# Nanobody substitutions at the interface with a DUF4845 domain protein

The target was a DUF4845 domain-containing protein from a Gemmatimonadaceae bacterium.

Target sequence: MGIALIAGAVVFGWPAAKVYLRAYEYEDAMRQTLLHAKADTDEGLQTRMRASADSIGDLPDAAYDISVDRRDGMIRLMATYTDTIKFPISPRPVTHRFSVERTE

Starting nanobody, numbered sequentially along the chain: QVQLQESGGGLVQAGGSLRLSCAASGRTSSIRIMGWFRKAPGKEREFVAAIGWLSGRTYYADSVKGRFAFSRDNAKNTVYLQMNSLKPEDTAVYYCVAKNSYSPDLTDPELYDYWGQGTQVTVSS

All structures and effects on binding described here were computed, and none has been tested experimentally.

## CDR1 and CDR3 beside the target's Ser55

Against the target, the Ile33Phe+Ser101Arg form was predicted to perform far worse than the starting design, which remained the baseline. In the nanobody, Ile33 of CDR1 had rested against the target's Asp54 and Ser55, while Ser101 of CDR3 only grazed that serine. The variant could not be placed reliably on the target. Both replacements were larger, so crowding was a possible cause.

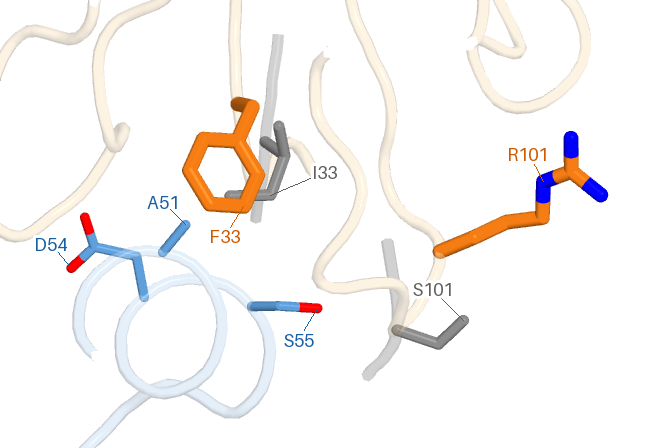
Ile33Phe+Ser101Arg near target Ala51, Asp54 and Ser55, with old side chains in gray, new ones in orange and target residues in blue. Throughout, dashed lines are the polar contacts of just the one model drawn; some don't hold up in repeat predictions, and the text doesn't count them.

When Ser101Ala+Pro104His+Leu106Ile was introduced, the modelled complex was tighter, and this variant became the baseline. All three CDR3 positions kept their neighbours on the target: Ala101 brushed Ser55, His104 packed against Gln32, and Ile106 covered Ala51, a small nonpolar surface suited to an aliphatic partner. The backbone hydrogen bond from position 104 to target Ser52 was absent in this model. The contacts did not explain the gain, and no single substitution could be credited.

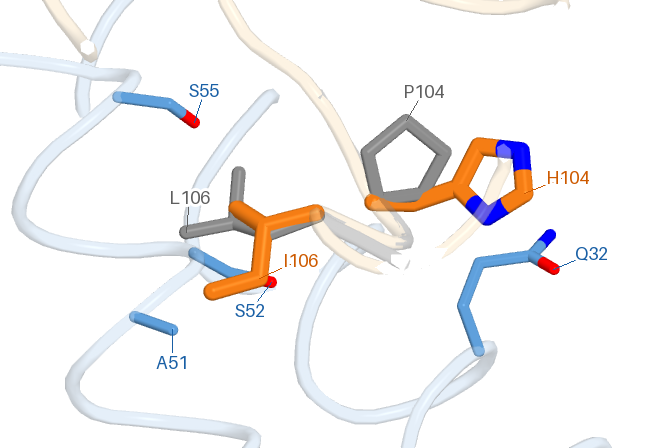
Pro104His and Leu106Ile with target Gln32, Ala51, Ser52 and Ser55.

## The tyrosines of CDR2 and CDR3

On introducing Leu54Phe+Tyr102Asn, we saw much looser predicted binding and kept the baseline. The nanobody's Leu54, in CDR2, had made only marginal contact with target Asp58. Its Tyr102, by contrast, had lain against the target's Glu25, Asp28, Ala29 and Ile56, hydrogen bonding to Asp28 and the Ala29 backbone. No dependable binding arrangement emerged, perhaps because asparagine, though polar, lacks the reach and broad ring of tyrosine.

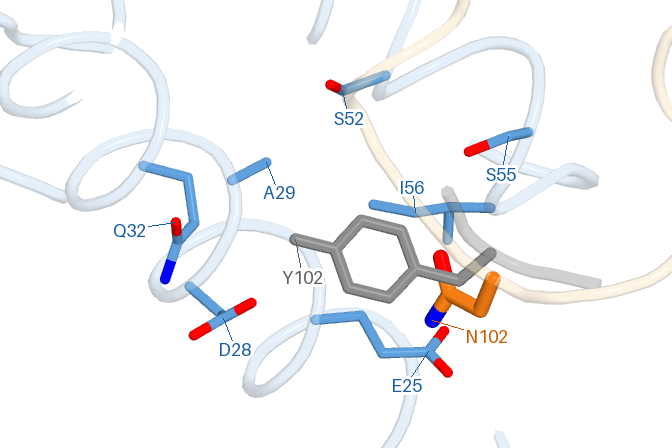
Tyr102Asn, overlaid on the earlier design's pose, with target Glu25, Asp28, Ala29 and Ile56.

The Tyr59Leu+Tyr102Lys+Ser103Phe form was predicted to perform far below the baseline and was discarded. The nanobody's Tyr59 had packed along target Thr47, Arg50 and Ala51, with hydrogen bonds to Asp54 and the Arg50 backbone. Ser103 had bonded through its own backbone to target Ser52 and Ser55. The variant's position on the target was uncertain. It lacked two rings and their hydroxyls and added bulk where the main chain approached the target, any of which could have mattered.

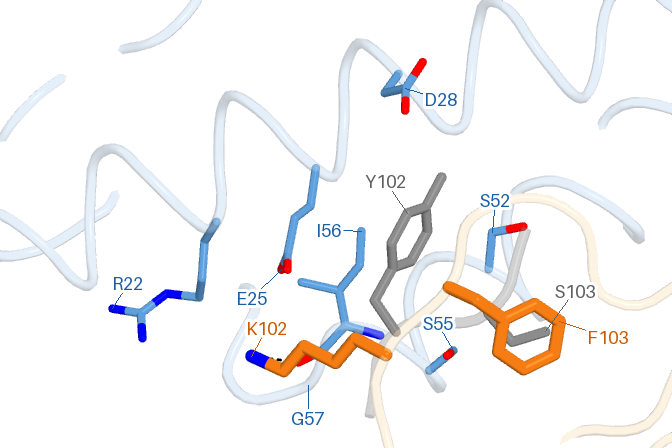
Tyr102Lys and Ser103Phe with target Glu25, Asp28, Ser52, Ser55 and Ile56.

With Tyr102Leu+Ile106Phe, the computed complex was much weaker, and neither substitution was retained. No trustworthy pose was obtained. Leucine preserved hydrophobic character at position 102 but could not form side-chain hydrogen bonds as tyrosine had. Phenylalanine may also have been too large for the place Ile106 had occupied against target Ala51.

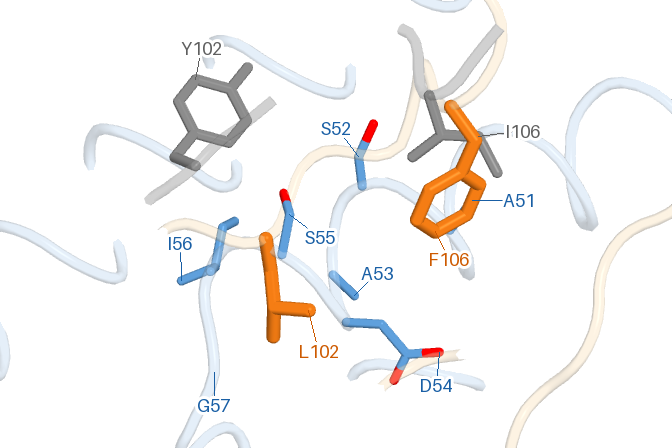
Tyr102Leu+Ile106Phe, superimposed on the earlier pose, beside target Ala51, Ser52, Ser55 and Ile56.

## Around the target's Asp54

Introducing Arg57Lys+Tyr59Asn gave far looser predicted binding, so the baseline stood. The nanobody's Arg57 had formed a salt bridge with target Asp54 and packed against target Tyr64, while Tyr59 hydrogen bonded to the same aspartate. The variant found no convincing placement. Lysine kept the charge but lacked the flat guanidinium group, which suits both carboxylates and aromatic rings, and asparagine was probably too short to replace Tyr59.

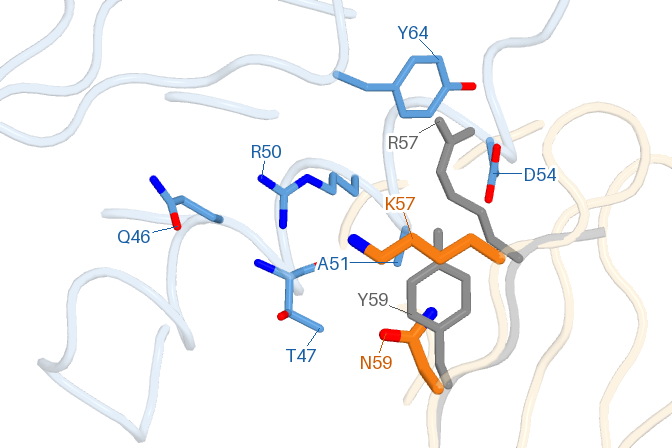
Arg57Lys+Tyr59Asn, laid onto the earlier pose, with target Thr47, Arg50, Ala51, Asp54 and Tyr64.

Against the target, the Gly52Ser+Ser103Arg form was expected to fare far worse than the baseline, and it was set aside. The nanobody's Gly52 had sat at the edge of contact with target Asp54, and Ser103 had bonded through its backbone to target Ser52 and Ser55. The bound arrangement became uncertain, possibly because these close approaches left little room for added atoms.

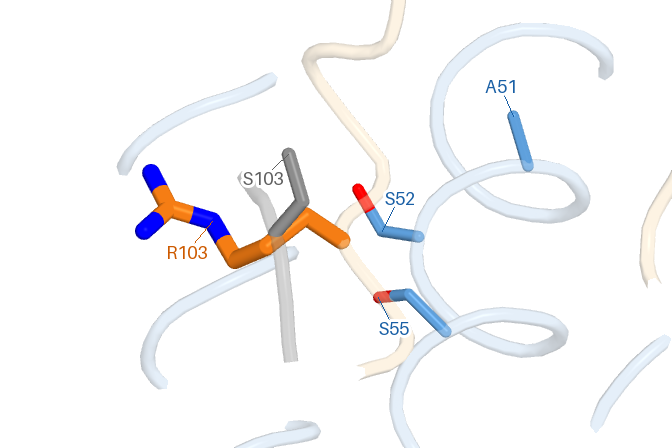
Ser103Arg, overlaid on the earlier pose, near target Ala51, Ser52 and Ser55.

When Ile33Leu+Tyr59Trp+Tyr102Trp was introduced, the predicted complex was much weaker, and the baseline was unchanged. No reliable pose accompanied these seemingly conservative exchanges. Leucine shifted the branch point of the side chain that had touched target Asp54 and Ser55, while each tryptophan enlarged a ring and removed a hydroxyl. This suggested that matching the chemical class at all three positions was insufficient.

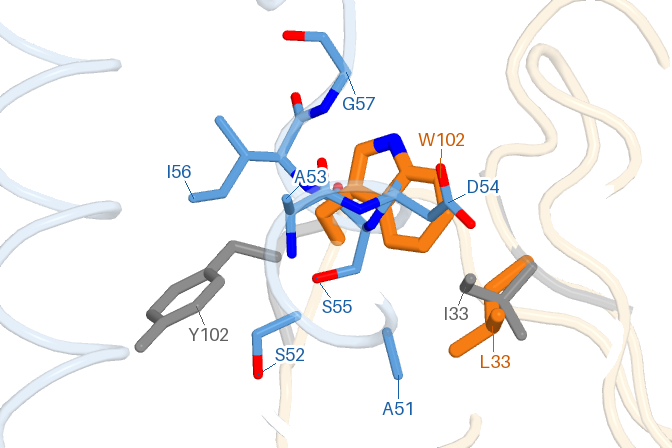
Tyr102Trp and Ile33Leu, superimposed on the earlier pose, with target Asp54, Ser55 and Ile56.

With Arg57Gly+Tyr102Val, we saw far looser binding in the model and rejected the pair. Glycine left no side chain to pair with target Asp54 or cover Tyr64, and valine offered no hydroxyl to target Asp28. The nanobody could not be positioned with confidence, plausibly because two separate anchors had been cut back at once.

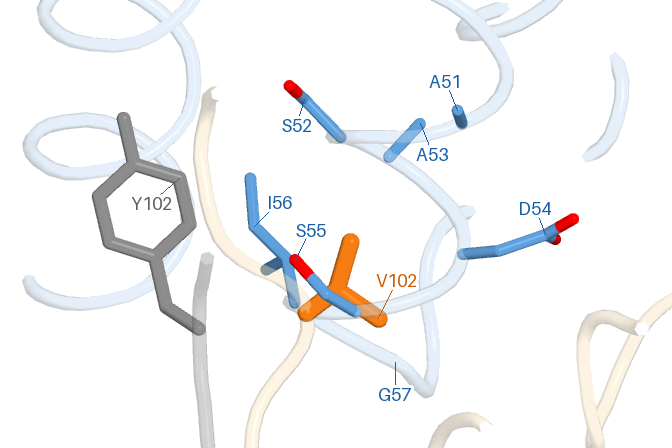
Tyr102Val, laid onto the earlier pose, near target Ser52, Asp54, Ser55 and Ile56.

The Ile33Gln+Ser55Lys+Tyr102Gln form was predicted to perform much worse than the baseline and was dropped. The nanobody's Ser55, in CDR2, had hydrogen bonded to target Asp54, against which Ile33 also packed. Although lysine complemented that aspartate in charge, no well-defined pose resulted. Flexible polar chains may have been poor replacements for the short serine and for the packing surfaces of Ile33 and Tyr102.

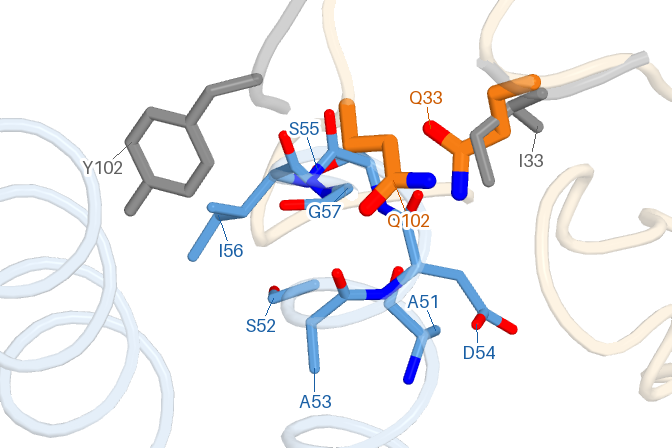
Tyr102Gln and Ile33Gln, overlaid on the earlier pose, with target Asp54, Ser55 and Ile56.

## CDR3 along the helical surface

When Ala101Val+Tyr102Val was introduced, the modelled complex was far weaker, leaving the baseline in place. Val101 skimmed target Ser55 just as alanine had. Val102 still reached target Glu25 and Ile56, but lost both the packing and the hydrogen bonds with Asp28 and Ala29. These losses pointed to position 102 as the likelier cause, although it had not been changed alone.

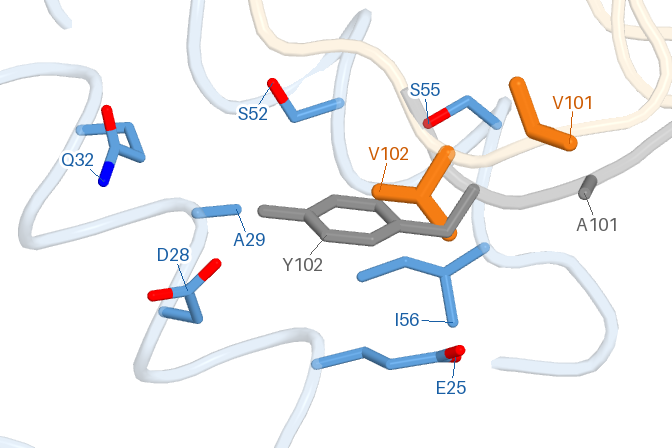
Ala101Val+Tyr102Val with target Glu25, Asp28, Ala29, Ser55 and Ile56.

Introducing Ser55Arg+Tyr102Thr produced much looser predicted binding, and the pair was not kept. The variant had no credible placement. Threonine retained a hydroxyl, but probably held it too near the backbone to reach target Asp28 as tyrosine had. Arginine meanwhile put a long, charged chain where a small hydrogen-bond donor had met target Asp54.

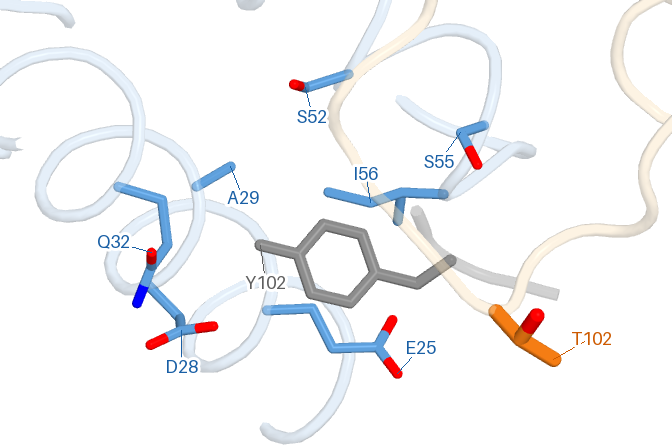
Tyr102Thr with target Glu25, Asp28, Ala29 and Ile56.

Against the target, the Arg57Phe+Tyr102Leu+His104Thr form was computed to perform far worse than the baseline, which was retained. Its pose was unresolved. Phenylalanine could not reproduce the salt bridge to target Asp54, leucine lacked the hydroxyl of Tyr102, and threonine offered less surface to target Gln32 than histidine had. Their separate contributions could not be distinguished.

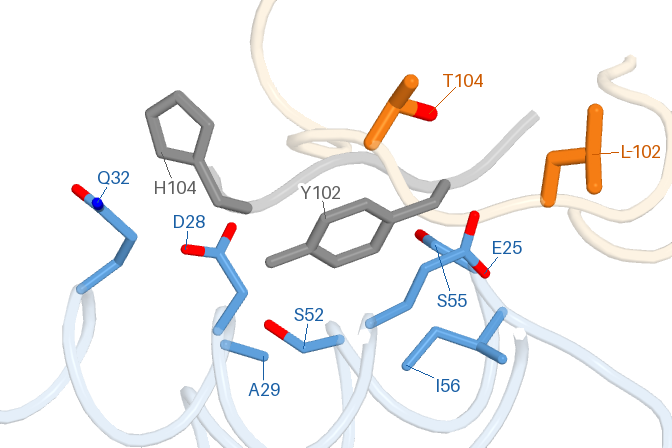
Tyr102Leu and His104Thr with target Glu25, Asp28, Ala29, Gln32 and Ile56.

With Leu54His+Ser103Thr, the predicted complex was tighter, and both substitutions entered the baseline. The nanobody's His54 made no persistent target contact, whereas leucine had grazed target Asp58. Thr103 kept the backbone hydrogen bonds to target Ser52 and Ser55. No new contact at either position accounted for the improvement. Threonine's branching may have steadied CDR3, or histidine may have suited an exposed site better, but neither was tried alone.

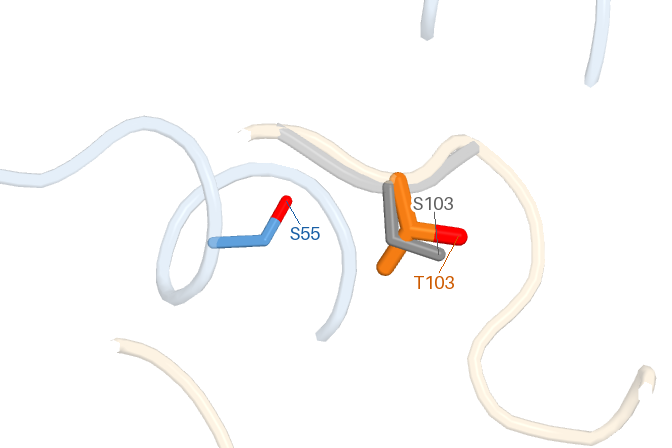
Ser103Thr beside the target's Ser55.

On introducing Arg57Ile+Tyr102Phe, we saw far looser modelled binding and did not carry the pair forward. No reliable arrangement was found. Both replacements kept a surface for packing but removed a polar group, namely the charge that had paired with target Asp54 and the hydroxyl available to target Asp28. Nonpolar bulk alone appeared insufficient for this acidic surface.

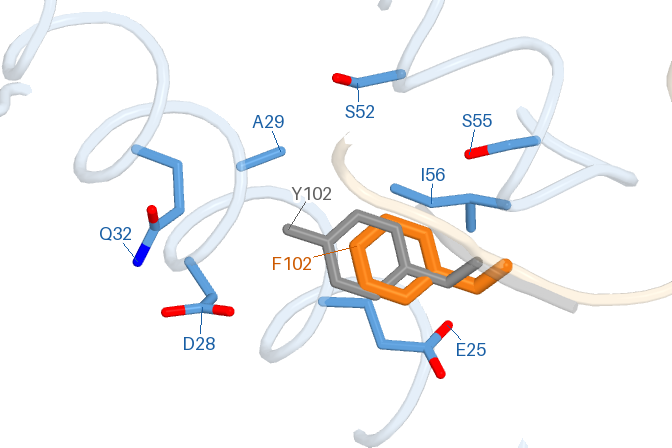
Tyr102Phe with target Glu25, Asp28, Ala29 and Ile56.

## CDR2 and its neighbouring loops

The Ser55Lys+His104Ile form was predicted to perform far worse than the baseline and was not adopted. Lys55 gave up serine's hydrogen bond to target Asp54, instead forming a salt bridge with target Asp61, bonding to the Leu59 backbone and packing against Tyr64. Ile104 still touched target Gln32 but lacked the backbone bond to Ser52 that His104 made in this baseline.

Elsewhere, the nanobody's His54 gained packing against target Gly57, as did its Arg57 and Tyr59 against target Asp54. However, Ile33 parted from Asp54, Tyr59 from Thr47, and Tyr102 lost its bond to the Ala29 backbone. The nanobody seemed to have shifted, with the new contacts failing to compensate for the old.

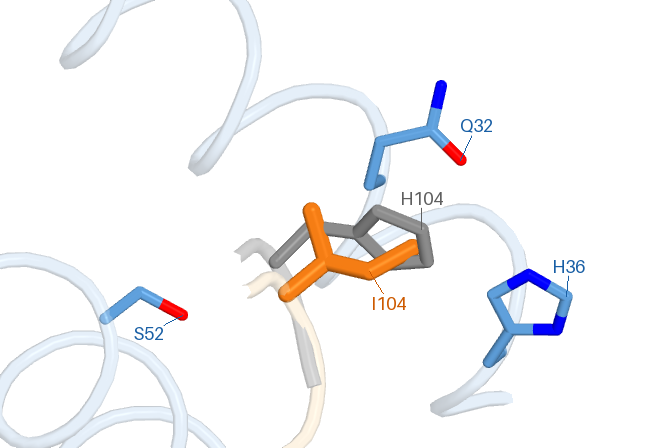
His104Ile with target Gln32, His36 and Ser52.

When Ser55Tyr+Arg57Ser+Tyr102Phe was introduced, the computed complex was much weaker, and the baseline stayed. Tyr55 made a backbone hydrogen bond to target Asp54 and took over the packing against Tyr64, but Ser57 only touched target Arg50, and the salt bridge was gone. Phe102 remained against target Glu25, Ala29 and Ile56, without tyrosine's hydrogen bonds or its contact with Asp28.

Unchanged nanobody residues were also affected: Ile33 lost contact with target Asp54, Tyr59 its bond to the Arg50 backbone, and Thr103 its bond to Ser52. Keeping rings on the same patches apparently could not make up for the lost polar network.

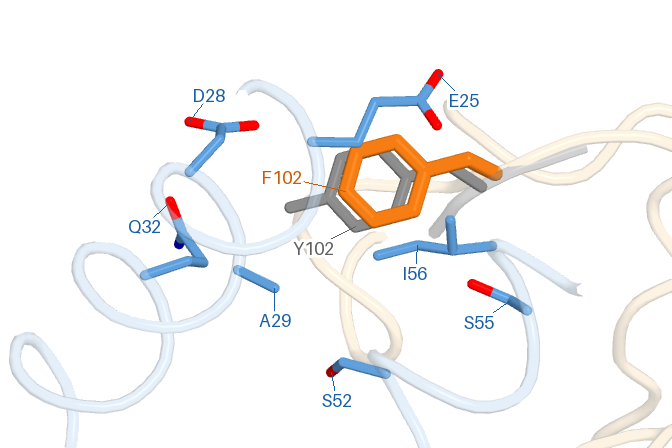
Tyr102Phe with target Glu25, Asp28, Ala29, Ser55 and Ile56.

Introducing Arg32Pro+Gly52Asn gave much looser predicted binding, and the pair was rejected. The nanobody's Arg32, in CDR1, had packed against target Ser55 and hydrogen bonded to the backbone of Ser55 and Ile56. The variant could not be placed with any certainty. Proline could donate no such bonds and may have distorted the loop, while asparagine may have crowded target Asp54.

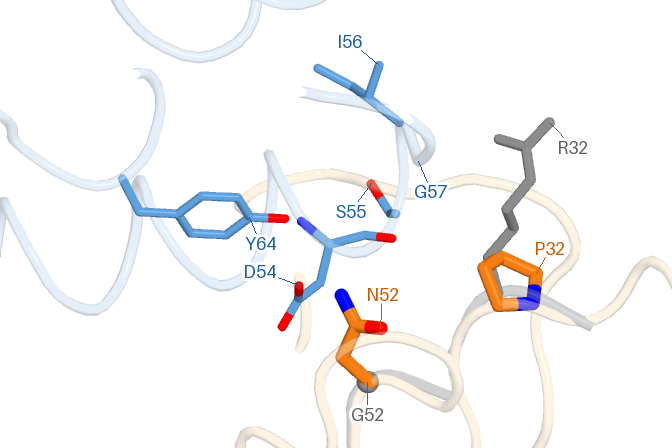
Arg32Pro+Gly52Asn, superimposed on the earlier pose, with target Asp54, Ser55, Ile56 and Gly57.

## What the target asks of a binder

The best design carried Leu54His+Ser101Ala+Ser103Thr+Pro104His+Leu106Ile. It was predicted to bind far better than the starting nanobody, with a confidently modelled interface.

Final sequence: QVQLQESGGGLVQAGGSLRLSCAASGRTSSIRIMGWFRKAPGKEREFVAAIGWHSGRTYYADSVKGRFAFSRDNAKNTVYLQMNSLKPEDTAVYYCVAKNAYTHDITDPELYDYWGQGTQVTVSS

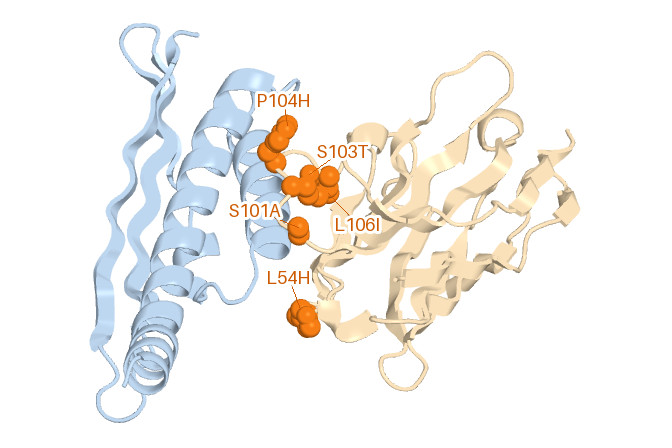
The whole final complex, with the target in pale blue, the nanobody in pale orange and the side chains that differ from the start as orange spheres.

The predictions favored preserving the polar network around the target's Asp54. In the nanobody, this meant a small hydroxyl at Ser55, a salt bridge from Arg57, and a hydrogen bond from Tyr59, whose ring also covered the neighbouring helix. In CDR1, Ile33 supplied compact packing and Arg32 supplied donors for the target backbone at Ser55 and Ile56. In CDR3, the models favored tyrosine at 102, combining a ring against target Glu25, Ala29 and Ile56 with hydrogen bonding to Asp28 and the Ala29 backbone.

The predicted gains came from changes around these anchors: alanine at nanobody position 101, threonine at 103 with its backbone bonds intact, histidine at 104 against target Gln32, isoleucine at 106 over target Ala51, and histidine at the peripheral position 54. Because substitutions were always combined, these preferences remained inferences about groups of changes. On that evidence, the predictions argued against replacing Arg32, Ile33, Arg57 or either interface tyrosine, even with similar residues, against enlarging the nanobody's Gly52 or Ser55, and against bulky side chains at 101 or 103.